Design review of an antibody Fv against a Chitinophaga iron-sulfur cluster assembly protein

The target was an iron-sulfur cluster assembly protein from Chitinophaga, or possibly one domain of it.

Target sequence: MATTFTAPLQLTDNAAAVVKQLLQGDVEAPYLRIGVKGGGCSGMGYMLGFDALREDDDLFEIAGIPVIIKKAHGMYLVGLEVDYQDQDDVRGFVFRKPE

The site lay mainly on the strands containing Tyr46 to Phe50 and Val90 to Phe95, together with nearby loops. It mixed hydrophobic side chains with charged ones, including Glu28, Arg33, Lys37 and Asp51.

Starting Fv: VH: EVQLVESGGGLVQPGGSLRLSCAASGFTLSKYEMNWVRQAPGKGLEWVGEINDPSFKSTTHYAESVKGRFTISRDDSKNSLYLQMNSLKTEDTAVYYCARIDLYQGLLGTQDADMDPWGQGTTVTVSS VL: DIVMTQTPLSLSVTPGQPASISCKSSQSLRFFLYGNFLNWVLQKPGQSPQRLIYEASNRLSGVPDRFSGSGSGTDFTLKISRVEAEDVGVYYCMQDDERLTFGQGTKLEIK

Computed backbone of the complex, before any changes:
Amino acid sequence: MATTFTAPLQLTDNAAAVVKQLLQGDVEAPYLRIGVKGGGCSGMGYMLGFDALREDDDLFEIAGIPVIIKKAHGMYLVGLEVDYQDQDDVRGFVFRKPE
Amino acid sequence: EVQLVESGGGLVQPGGSLRLSCAASGFTLSKYEMNWVRQAPGKGLEWVGEINDPSFKSTTHYAESVKGRFTISRDDSKNSLYLQMNSLKTEDTAVYYCARIDLYQGLLGTQDADMDPWGQGTTVTVSS
Amino acid sequence: DIVMTQTPLSLSVTPGQPASISCKSSQSLRFFLYGNFLNWVLQKPGQSPQRLIYEASNRLSGVPDRFSGSGSGTDFTLKISRVEAEDVGVYYCMQDDERLTFGQGTKLEIK
């Protein structure tokens, strides 16, 4: 798919399902923003939240979710997977490298 | 009983070098991004630099005023953080703090630590 | 770098009266629709800094509710509804969007 070649990351079915449920509850911010804190050279920490589209964003469709990523952040997100876990005392969204 | 303790401050001449240490206890240093912040006498706080945890390959960033002269490193086996300061200038005179500052992460949640751990500071004086 | 500008740089306040400190950033600190990379830090005399407020308006644990933060984007305010003697010190705004940058500090004193 063309979006697979241009999107830097993926969402698991679990993560996508949770995001879709949350979006139906509040529509003020219809896009899932995925980014990094600290900007610049490294990608200091991952950030995940709902937001409006801004002019410095790229828009992707990932697992049926409209995802926005600031253009400057995209290279730091390459190869990541966003999952949602609710097992073994872990509950919430997590980032990981597939392998 | 989370603690950070800085050491290694002292008097040094311009152009000299000094290495500061920051010993962590009560938490595993290598799981966190760490910062150095300084405060010149009678002045405000100034960020010096940071070192990421190993999941970001322990990359470092520095304030422009110290870039190329200061180096932050870590030694996980000693649960310690270091600041190597070279080519020191009189304007580097300050109290130096190491700190763990929890960052905002949105839906992932901010860690709700009761306090950010800061050390007590160690004084560096650069004077002829 | 993101420049943080505080006003005023010094305050003298009668105990029990309110205090207000303004902070402006050189660029928007908004990351999400409602999230802002803005913190307030207090340094009491002879002590290490301590963070009071994160995400512009959230108090850290143990911070009295007389402290409140507000604002979004580039303009932020810290308010103390009734200043007490223990509130003396220097207050800094600090952004954590790109690296860390502090404002110049606002020294709070009791009249």

Binder residues carry H: or L: for the heavy or light chain, target residues have no prefix, and numbering is sequential along each chain. All structures and effects on binding were predicted by computation, and none was measured. Each candidate was made from the current lead and compared with it. The first lead was the starting Fv, which could not be placed on the target with confidence.

Candidate 1. With L:Phe31→Trp + L:Phe32→His, the predicted interaction was undermined. Both CDR-L1 positions stayed aromatic, one larger and the other more polar. Neither design had a reliable pose, so contacts could not explain the loss.

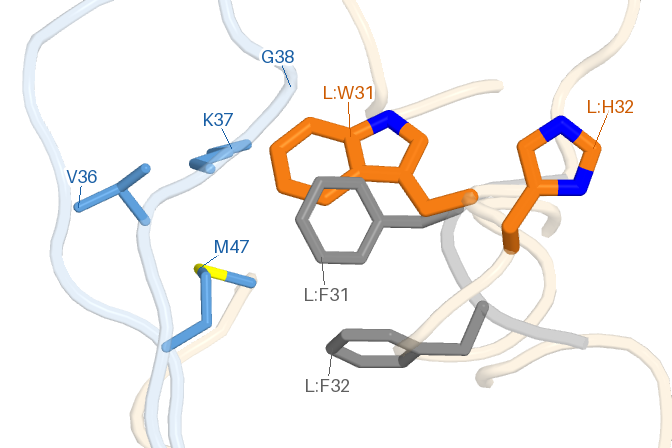
L:Phe31→Trp + L:Phe32→His near Val36, Lys37 and Met47, with the old binder laid onto the new pose, old side chains gray, new ones orange and target residues blue. Each close-up shows one of several predicted models, with close polar atoms joined by dashes; the text goes by what most predictions agree on, which may be fewer bonds.

Candidate 2. The L:Arg30→Glu + L:Phe31→Tyr variant was predicted to bind less strongly. It reversed a charge and added a hydroxyl in CDR-L1, but the loop's position on the target remained uncertain.

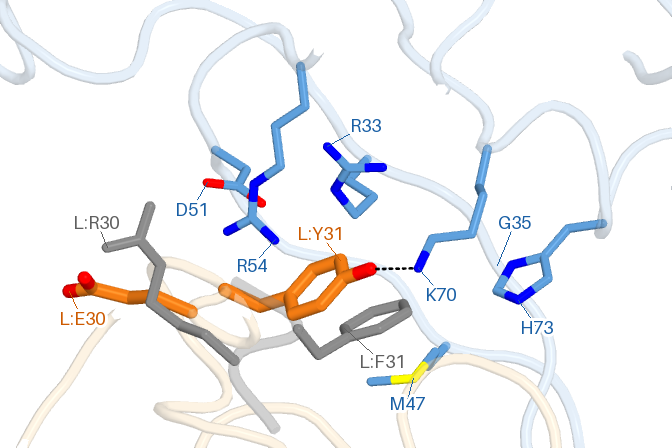
L:Arg30→Glu + L:Phe31→Tyr with Arg33, Met47, Asp51 and Arg54.

Candidate 3. The H:Tyr104→Asn + L:Phe37→Ile changes seemed to hurt modelled binding. CDR-H3 and CDR-L1 each gave up an aromatic ring, with no dependable pose to show what either had touched.

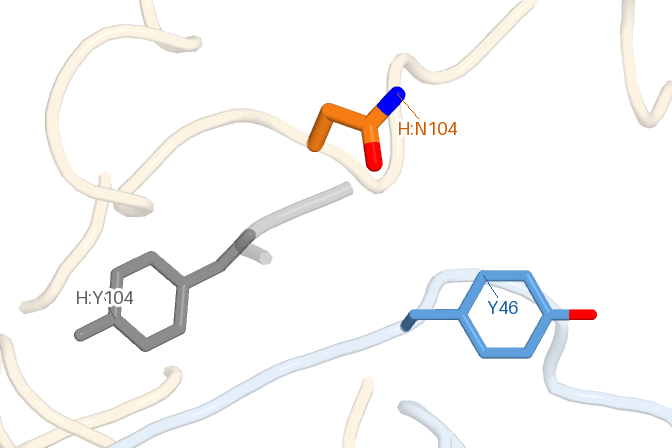
H:Tyr104→Asn near Tyr46, with the old binder laid onto the new pose.

Candidate 4. Adding L:Phe32→Met + L:Leu33→Arg was expected to make binding weaker. CDR-L1 exchanged a ring for a flexible chain and gained a positive charge. The binding mode again stayed unresolved.

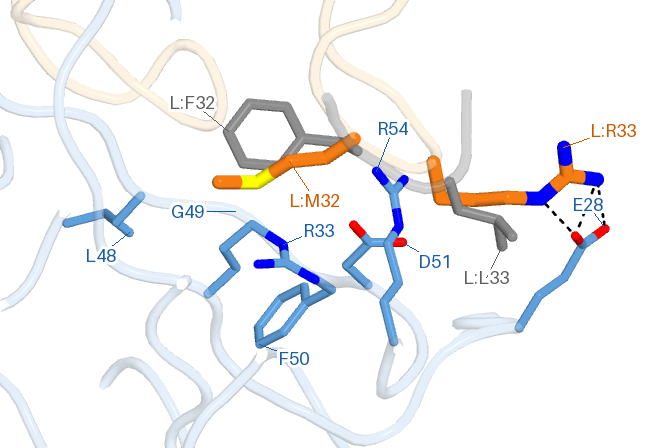
L:Phe32→Met + L:Leu33→Arg with Glu28, Arg33, Phe50 and Asp51.

Candidate 5. Here H:Gln105→Gly + L:Phe31→Tyr lowered predicted binding. Glycine removed a polar side chain and may have loosened CDR-H3, although no trustworthy structure supported that reading.

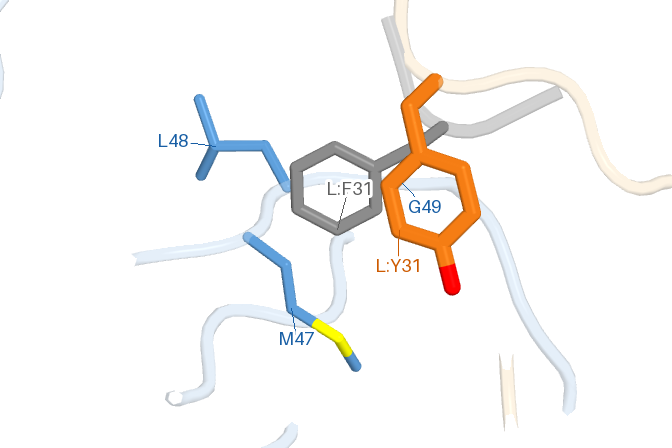
L:Phe31→Tyr near Met47, Leu48 and Gly49, with the old binder laid onto the new pose.

Candidate 6. The H:Leu108→Asn + L:Phe31→Tyr variant showed reduced computed binding. Both changes added polarity, and the pose remained unsettled. L:Phe31→Tyr had now featured in three losses, never alone, and the starting Fv was still the current lead.

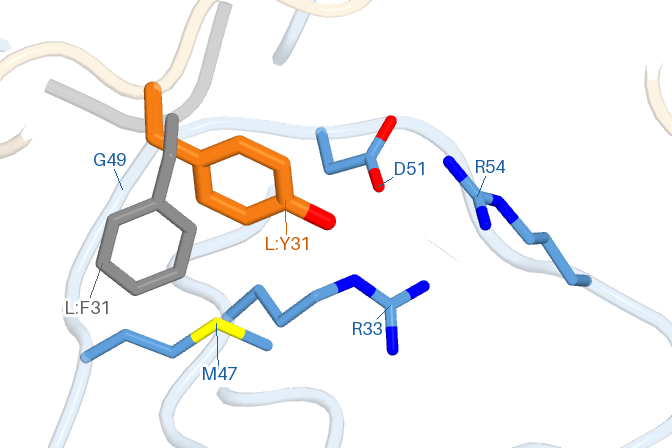
L:Phe31→Tyr near Arg33, Met47 and Asp51, with the old binder laid onto the new pose.

Candidate 7. Once H:Leu103→Phe + H:Thr110→Val were introduced in CDR-H3, the predicted interaction was greatly strengthened. A credible pose emerged, with H:Phe103 lying against Lys37 and Met47 while H:Val110 only grazed Asp89 and Val90. A phenyl ring suits methionine and the aliphatic stem of lysine, making it the likelier contributor, though neither change was tested alone. This became the current lead.

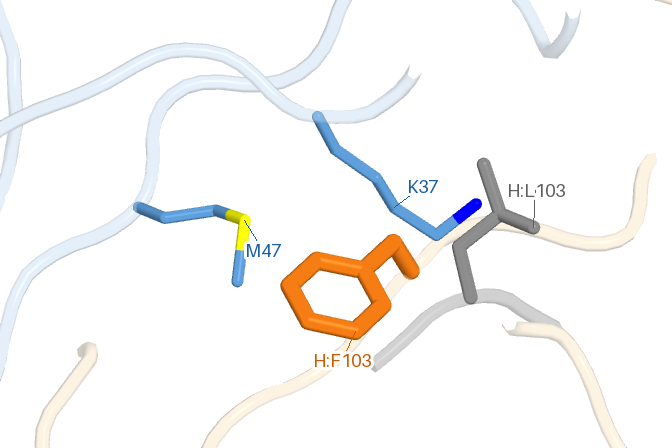
H:Leu103→Phe with Lys37 and Met47.

Candidate 8. The L:Leu33→Asn + L:Phe37→Val variant was predicted to bind much less strongly. L:Leu33 had rested against Glu28 and shared a backbone hydrogen bond with Phe50, whereas asparagine hydrogen-bonded to the Phe50 backbone and to Asp51. The shorter valine lost the contacts of L:Phe37 with Lys37 and Met47. As the pose shifted, L:Phe32 left Asp51, H:Phe56 met Val36 and Tyr76, and L:Tyr34 met Gly49. These gains apparently could not replace the lost packing.

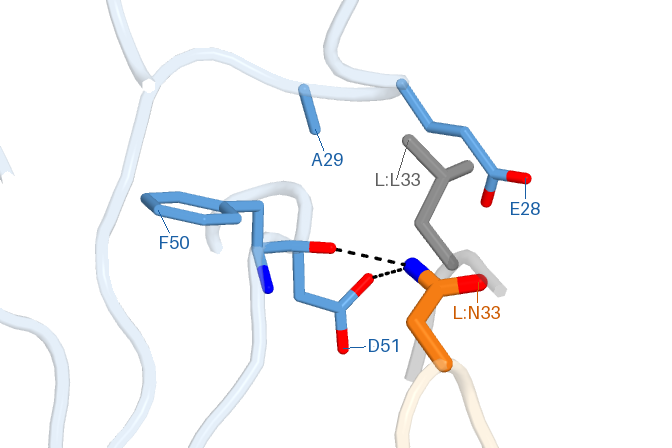
L:Leu33→Asn with Glu28, Phe50 and Asp51.

Candidate 9. The H:Gly109→Ala + L:Asp96→Arg changes seemed to hurt modelled binding severely. H:Gly109 had paired with the Phe93 backbone, and the backbone of L:Asp96 in CDR-L3 had hydrogen-bonded to Lys37. The variant had no reliable pose. Repulsion between the new arginine and Lys37 was one plausible cause.

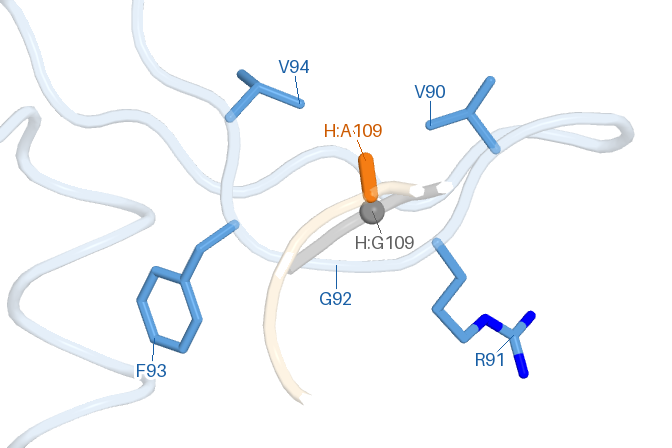
H:Gly109→Ala with Arg91, Gly92 and Phe93.

Candidate 10. Adding H:Glu50→Ser + H:Phe56→Asn in CDR-H2 was expected to weaken binding. H:Glu50 had brushed Ser42 and H:Phe56 had leaned on Met44, but neither replacement held a contact. H:Leu107 and H:Gly109 lost their backbone bonds to Phe93, H:Leu108 traded Phe95 for Phe50, and H:Asp112 gained a backbone bond to Arg91. Some of the cost may therefore have come indirectly, through CDR-H3.

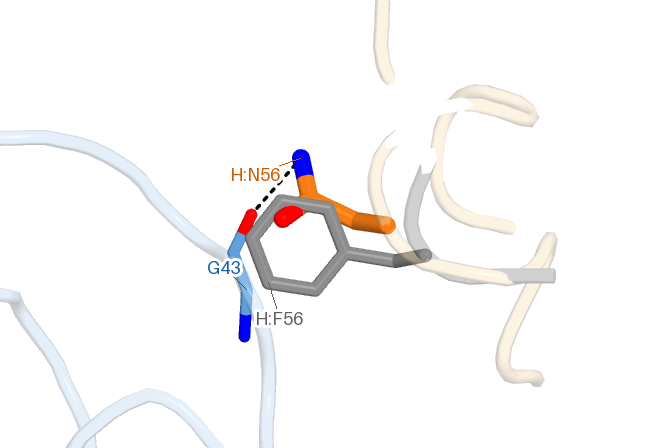
H:Phe56→Asn near Gly43, with the old binder laid onto the new pose.

Candidate 11. Here H:Ser55→Gln + H:Gly109→Ala raised predicted binding. Neither H:Ser55 nor its replacement made lasting contact with the target. H:Ala109 kept the backbone bond to Phe93 and added packing against Gly92, whose lack of a side chain plausibly left room for a methyl group. The alanine's contribution was not isolated, but this result pointed to L:Asp96→Arg as the likelier problem in candidate 9. Both changes were carried into the current lead.

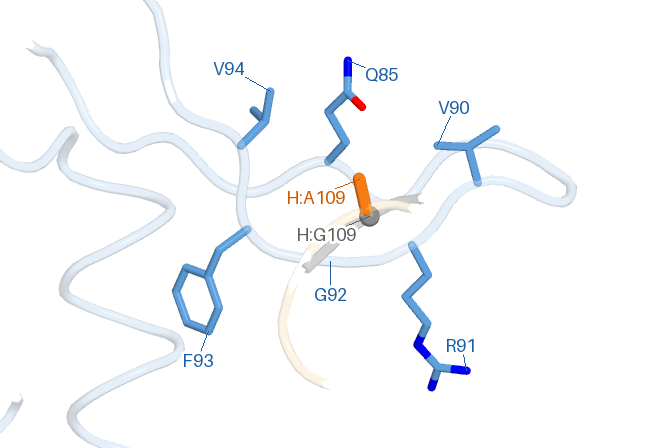
H:Gly109→Ala with Gln85, Gly92 and Phe93.

Candidate 12. The H:Glu33→Asn + H:Phe103→Val variant showed reduced computed binding. In CDR-H1, a faint contact with Gly43 gave way to a hydrogen bond to the Met44 backbone. H:Val103 kept Lys37 but touched Gly45 in place of Met47. CDR-H2 gained packing on Met44 and Tyr46, while L:Leu33 lost its backbone bond to Phe50. Valine was probably too short to cover Met47 as the ring had.

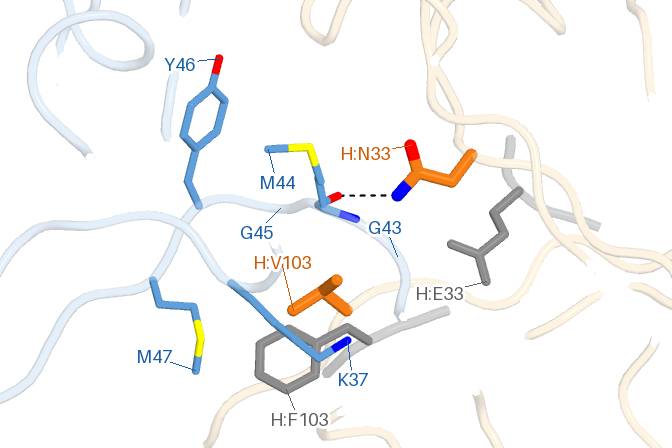
H:Glu33→Asn + H:Phe103→Val with Lys37, Met44, Gly45 and Met47.

Candidate 13. With H:Gln105→Gly + L:Asp97→Tyr, the predicted interaction was badly undermined. H:Gln105 had hydrogen-bonded to the backbone of Leu48, a residue that glycine merely skimmed. L:Asp97 and its replacement both made only marginal contact with Lys37. The pose moved, separating L:Phe32 from Asp51 and L:Phe37 from Lys37, although H:Leu107 gained packing on Phe93. The glutamine may have helped hold the binder in register.

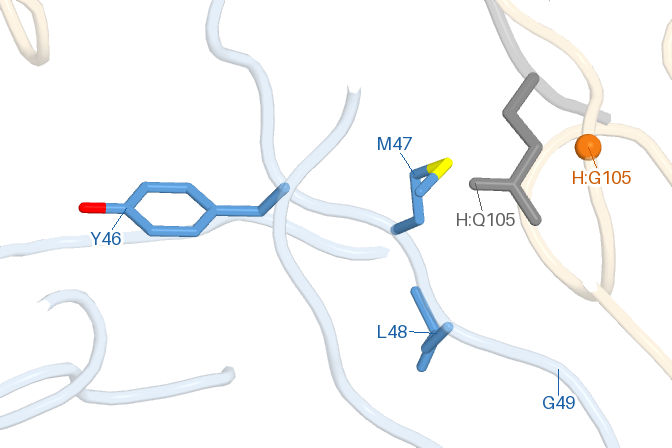
H:Gln105→Gly with Tyr46, Met47 and Leu48.

Candidate 14. The H:Gln105→Gly + L:Leu33→Ser variant was predicted to bind far less strongly. The bond to Leu48 disappeared again, and L:Ser33 exchanged backbone pairing with Phe50 for a hydrogen bond to Asp51. In the displaced pose, H:Leu107 lost its bond to Phe93, H:Leu108 came off that residue, and H:Ala109 left Gly92. New contacts from H:Phe56 to Gly45 and Tyr46, and from H:Leu107 to Leu22, apparently did not compensate.

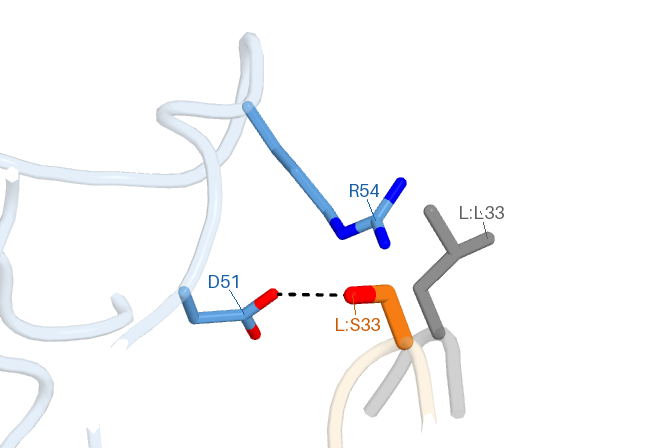
L:Leu33→Ser near Asp51 and Arg54, with the old binder laid onto the new pose.

Candidate 15. The L:Phe31→Tyr + L:Phe32→Glu changes seemed to hurt modelled binding greatly. L:Phe31 had touched Met47, and L:Phe32 had nestled among Arg33, Met47, Leu48, Gly49 and Asp51. Both positions disengaged and the L:Leu33 bond to Phe50 broke, though L:Tyr34 reached Met47. Glutamate probably suited this spot poorly, lacking a flat hydrophobic face and bringing negative charge near Asp51.

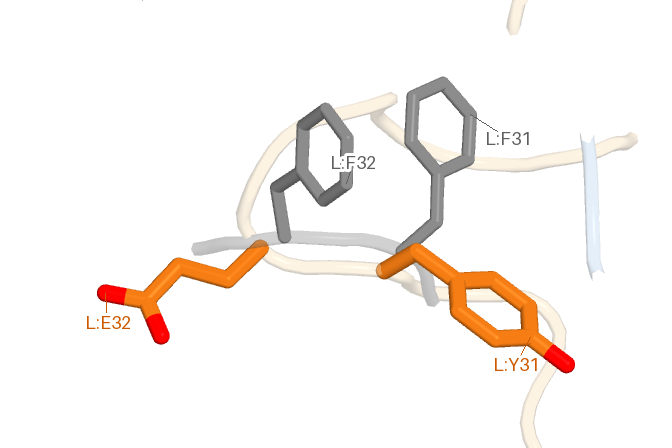
L:Phe31→Tyr + L:Phe32→Glu, with the old binder laid onto the new pose and no target residue within drawing range.

Candidate 16. Adding L:Phe32→Tyr + L:Leu33→Asp was expected to make binding much weaker. These positions had supplied the packing around Gly49 and the backbone bond to Phe50, and the variant could no longer be placed reliably. A poorly accommodated hydroxyl, or an aspartate repelled by Glu28 and Asp51, could have been responsible.

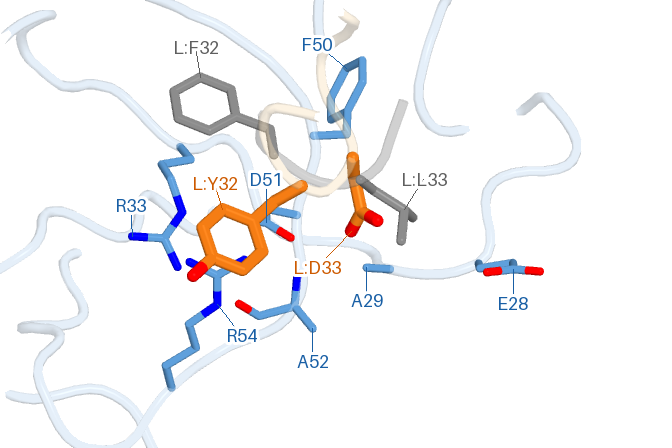
L:Phe32→Tyr + L:Leu33→Asp near Glu28, Arg33, Phe50 and Asp51, with the variant laid onto the earlier pose.

Candidate 17. Here H:Gln105→Gly + L:Phe32→Glu sharply lowered predicted binding. The pair removed both the amide that bonded to Leu48 and the ring that covered Met47 to Gly49, and no convincing pose remained. This agreed with candidates 13 to 15 without separating the two effects.

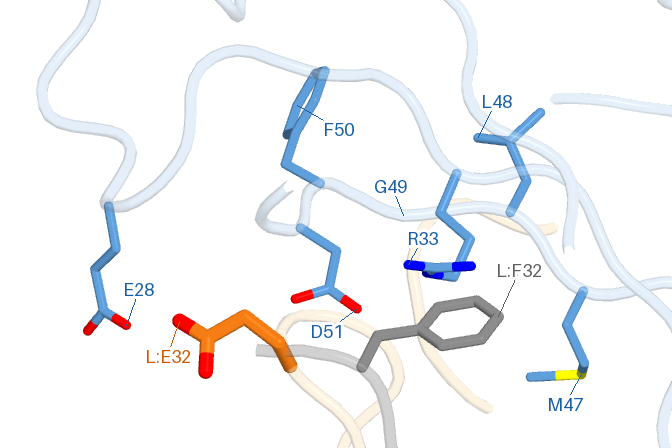
L:Phe32→Glu with Arg33, Met47, Gly49 and Asp51.

Candidate 18. The H:Leu107→Trp + L:Leu33→Arg variant showed reduced computed binding. Tryptophan kept the leucine's contact with Leu48 and backbone bond to Phe93, and added packing against Leu22, Gly49, Phe50 and Phe93. Arginine preserved the backbone bond to Phe50 and formed a salt bridge with Glu28. The interface looked richer, so its contacts did not explain the decline.

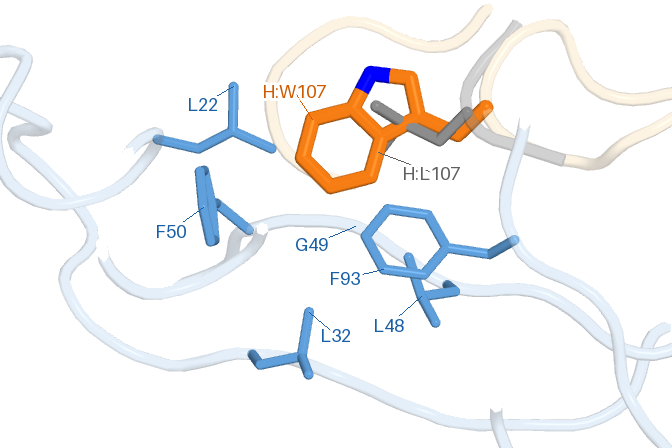
H:Leu107→Trp with Leu22, Leu48, Phe50 and Phe93.

The best design overall was candidate 11, carrying H:Ser55→Gln + H:Leu103→Phe + H:Gly109→Ala + H:Thr110→Val. It was predicted to bind far better than the starting Fv, with moderate confidence in its interface.

Final Fv: VH: EVQLVESGGGLVQPGGSLRLSCAASGFTLSKYEMNWVRQAPGKGLEWVGEINDPQFKSTTHYAESVKGRFTISRDDSKNSLYLQMNSLKTEDTAVYYCARIDFYQGLLAVQDADMDPWGQGTTVTVSS VL: DIVMTQTPLSLSVTPGQPASISCKSSQSLRFFLYGNFLNWVLQKPGQSPQRLIYEASNRLSGVPDRFSGSGSGTDFTLKISRVEAEDVGVYYCMQDDERLTFGQGTKLEIK

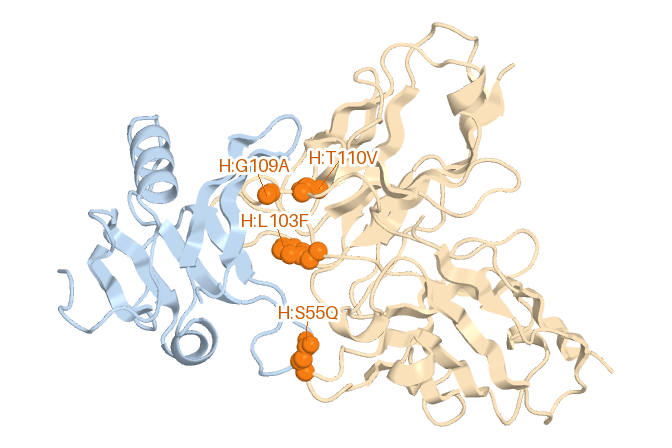
The whole final complex, with the target pale blue, the binder pale orange and side chains that differ from the start as orange spheres.

The predictions favored a binder that laid aromatic rings around Met47. H:Phe103 and L:Phe37 shared that residue and Lys37, L:Phe31 also touched it, and L:Phe32 extended across Gly49 to Arg33 and Asp51. A further ring, H:Phe56, met Cys41 in a neighboring loop.

They also favored hydrogen bonds to the target's strand backbone, from the H:Gln105 side chain to Leu48, from the L:Leu33 backbone to Phe50, and from the backbones of H:Leu107 and H:Ala109 to Phe93. Nonpolar side chains accompanied these bonds, with H:Leu107 on Leu48, H:Leu108 on Phe93 and Phe95, and the small H:Ala109 against Gly92.

Because changes always came in pairs, the cautions for single positions are inferences. The predictions disfavored shrinking the interface phenylalanines or making them polar, replacing H:Gln105 with glycine, putting polar or charged residues at L:Leu33, and placing arginine at L:Asp96 beside Lys37. Extra bulk or new contacts did not by themselves improve predicted binding, which was strongest with both the aromatic packing and the backbone pairing intact.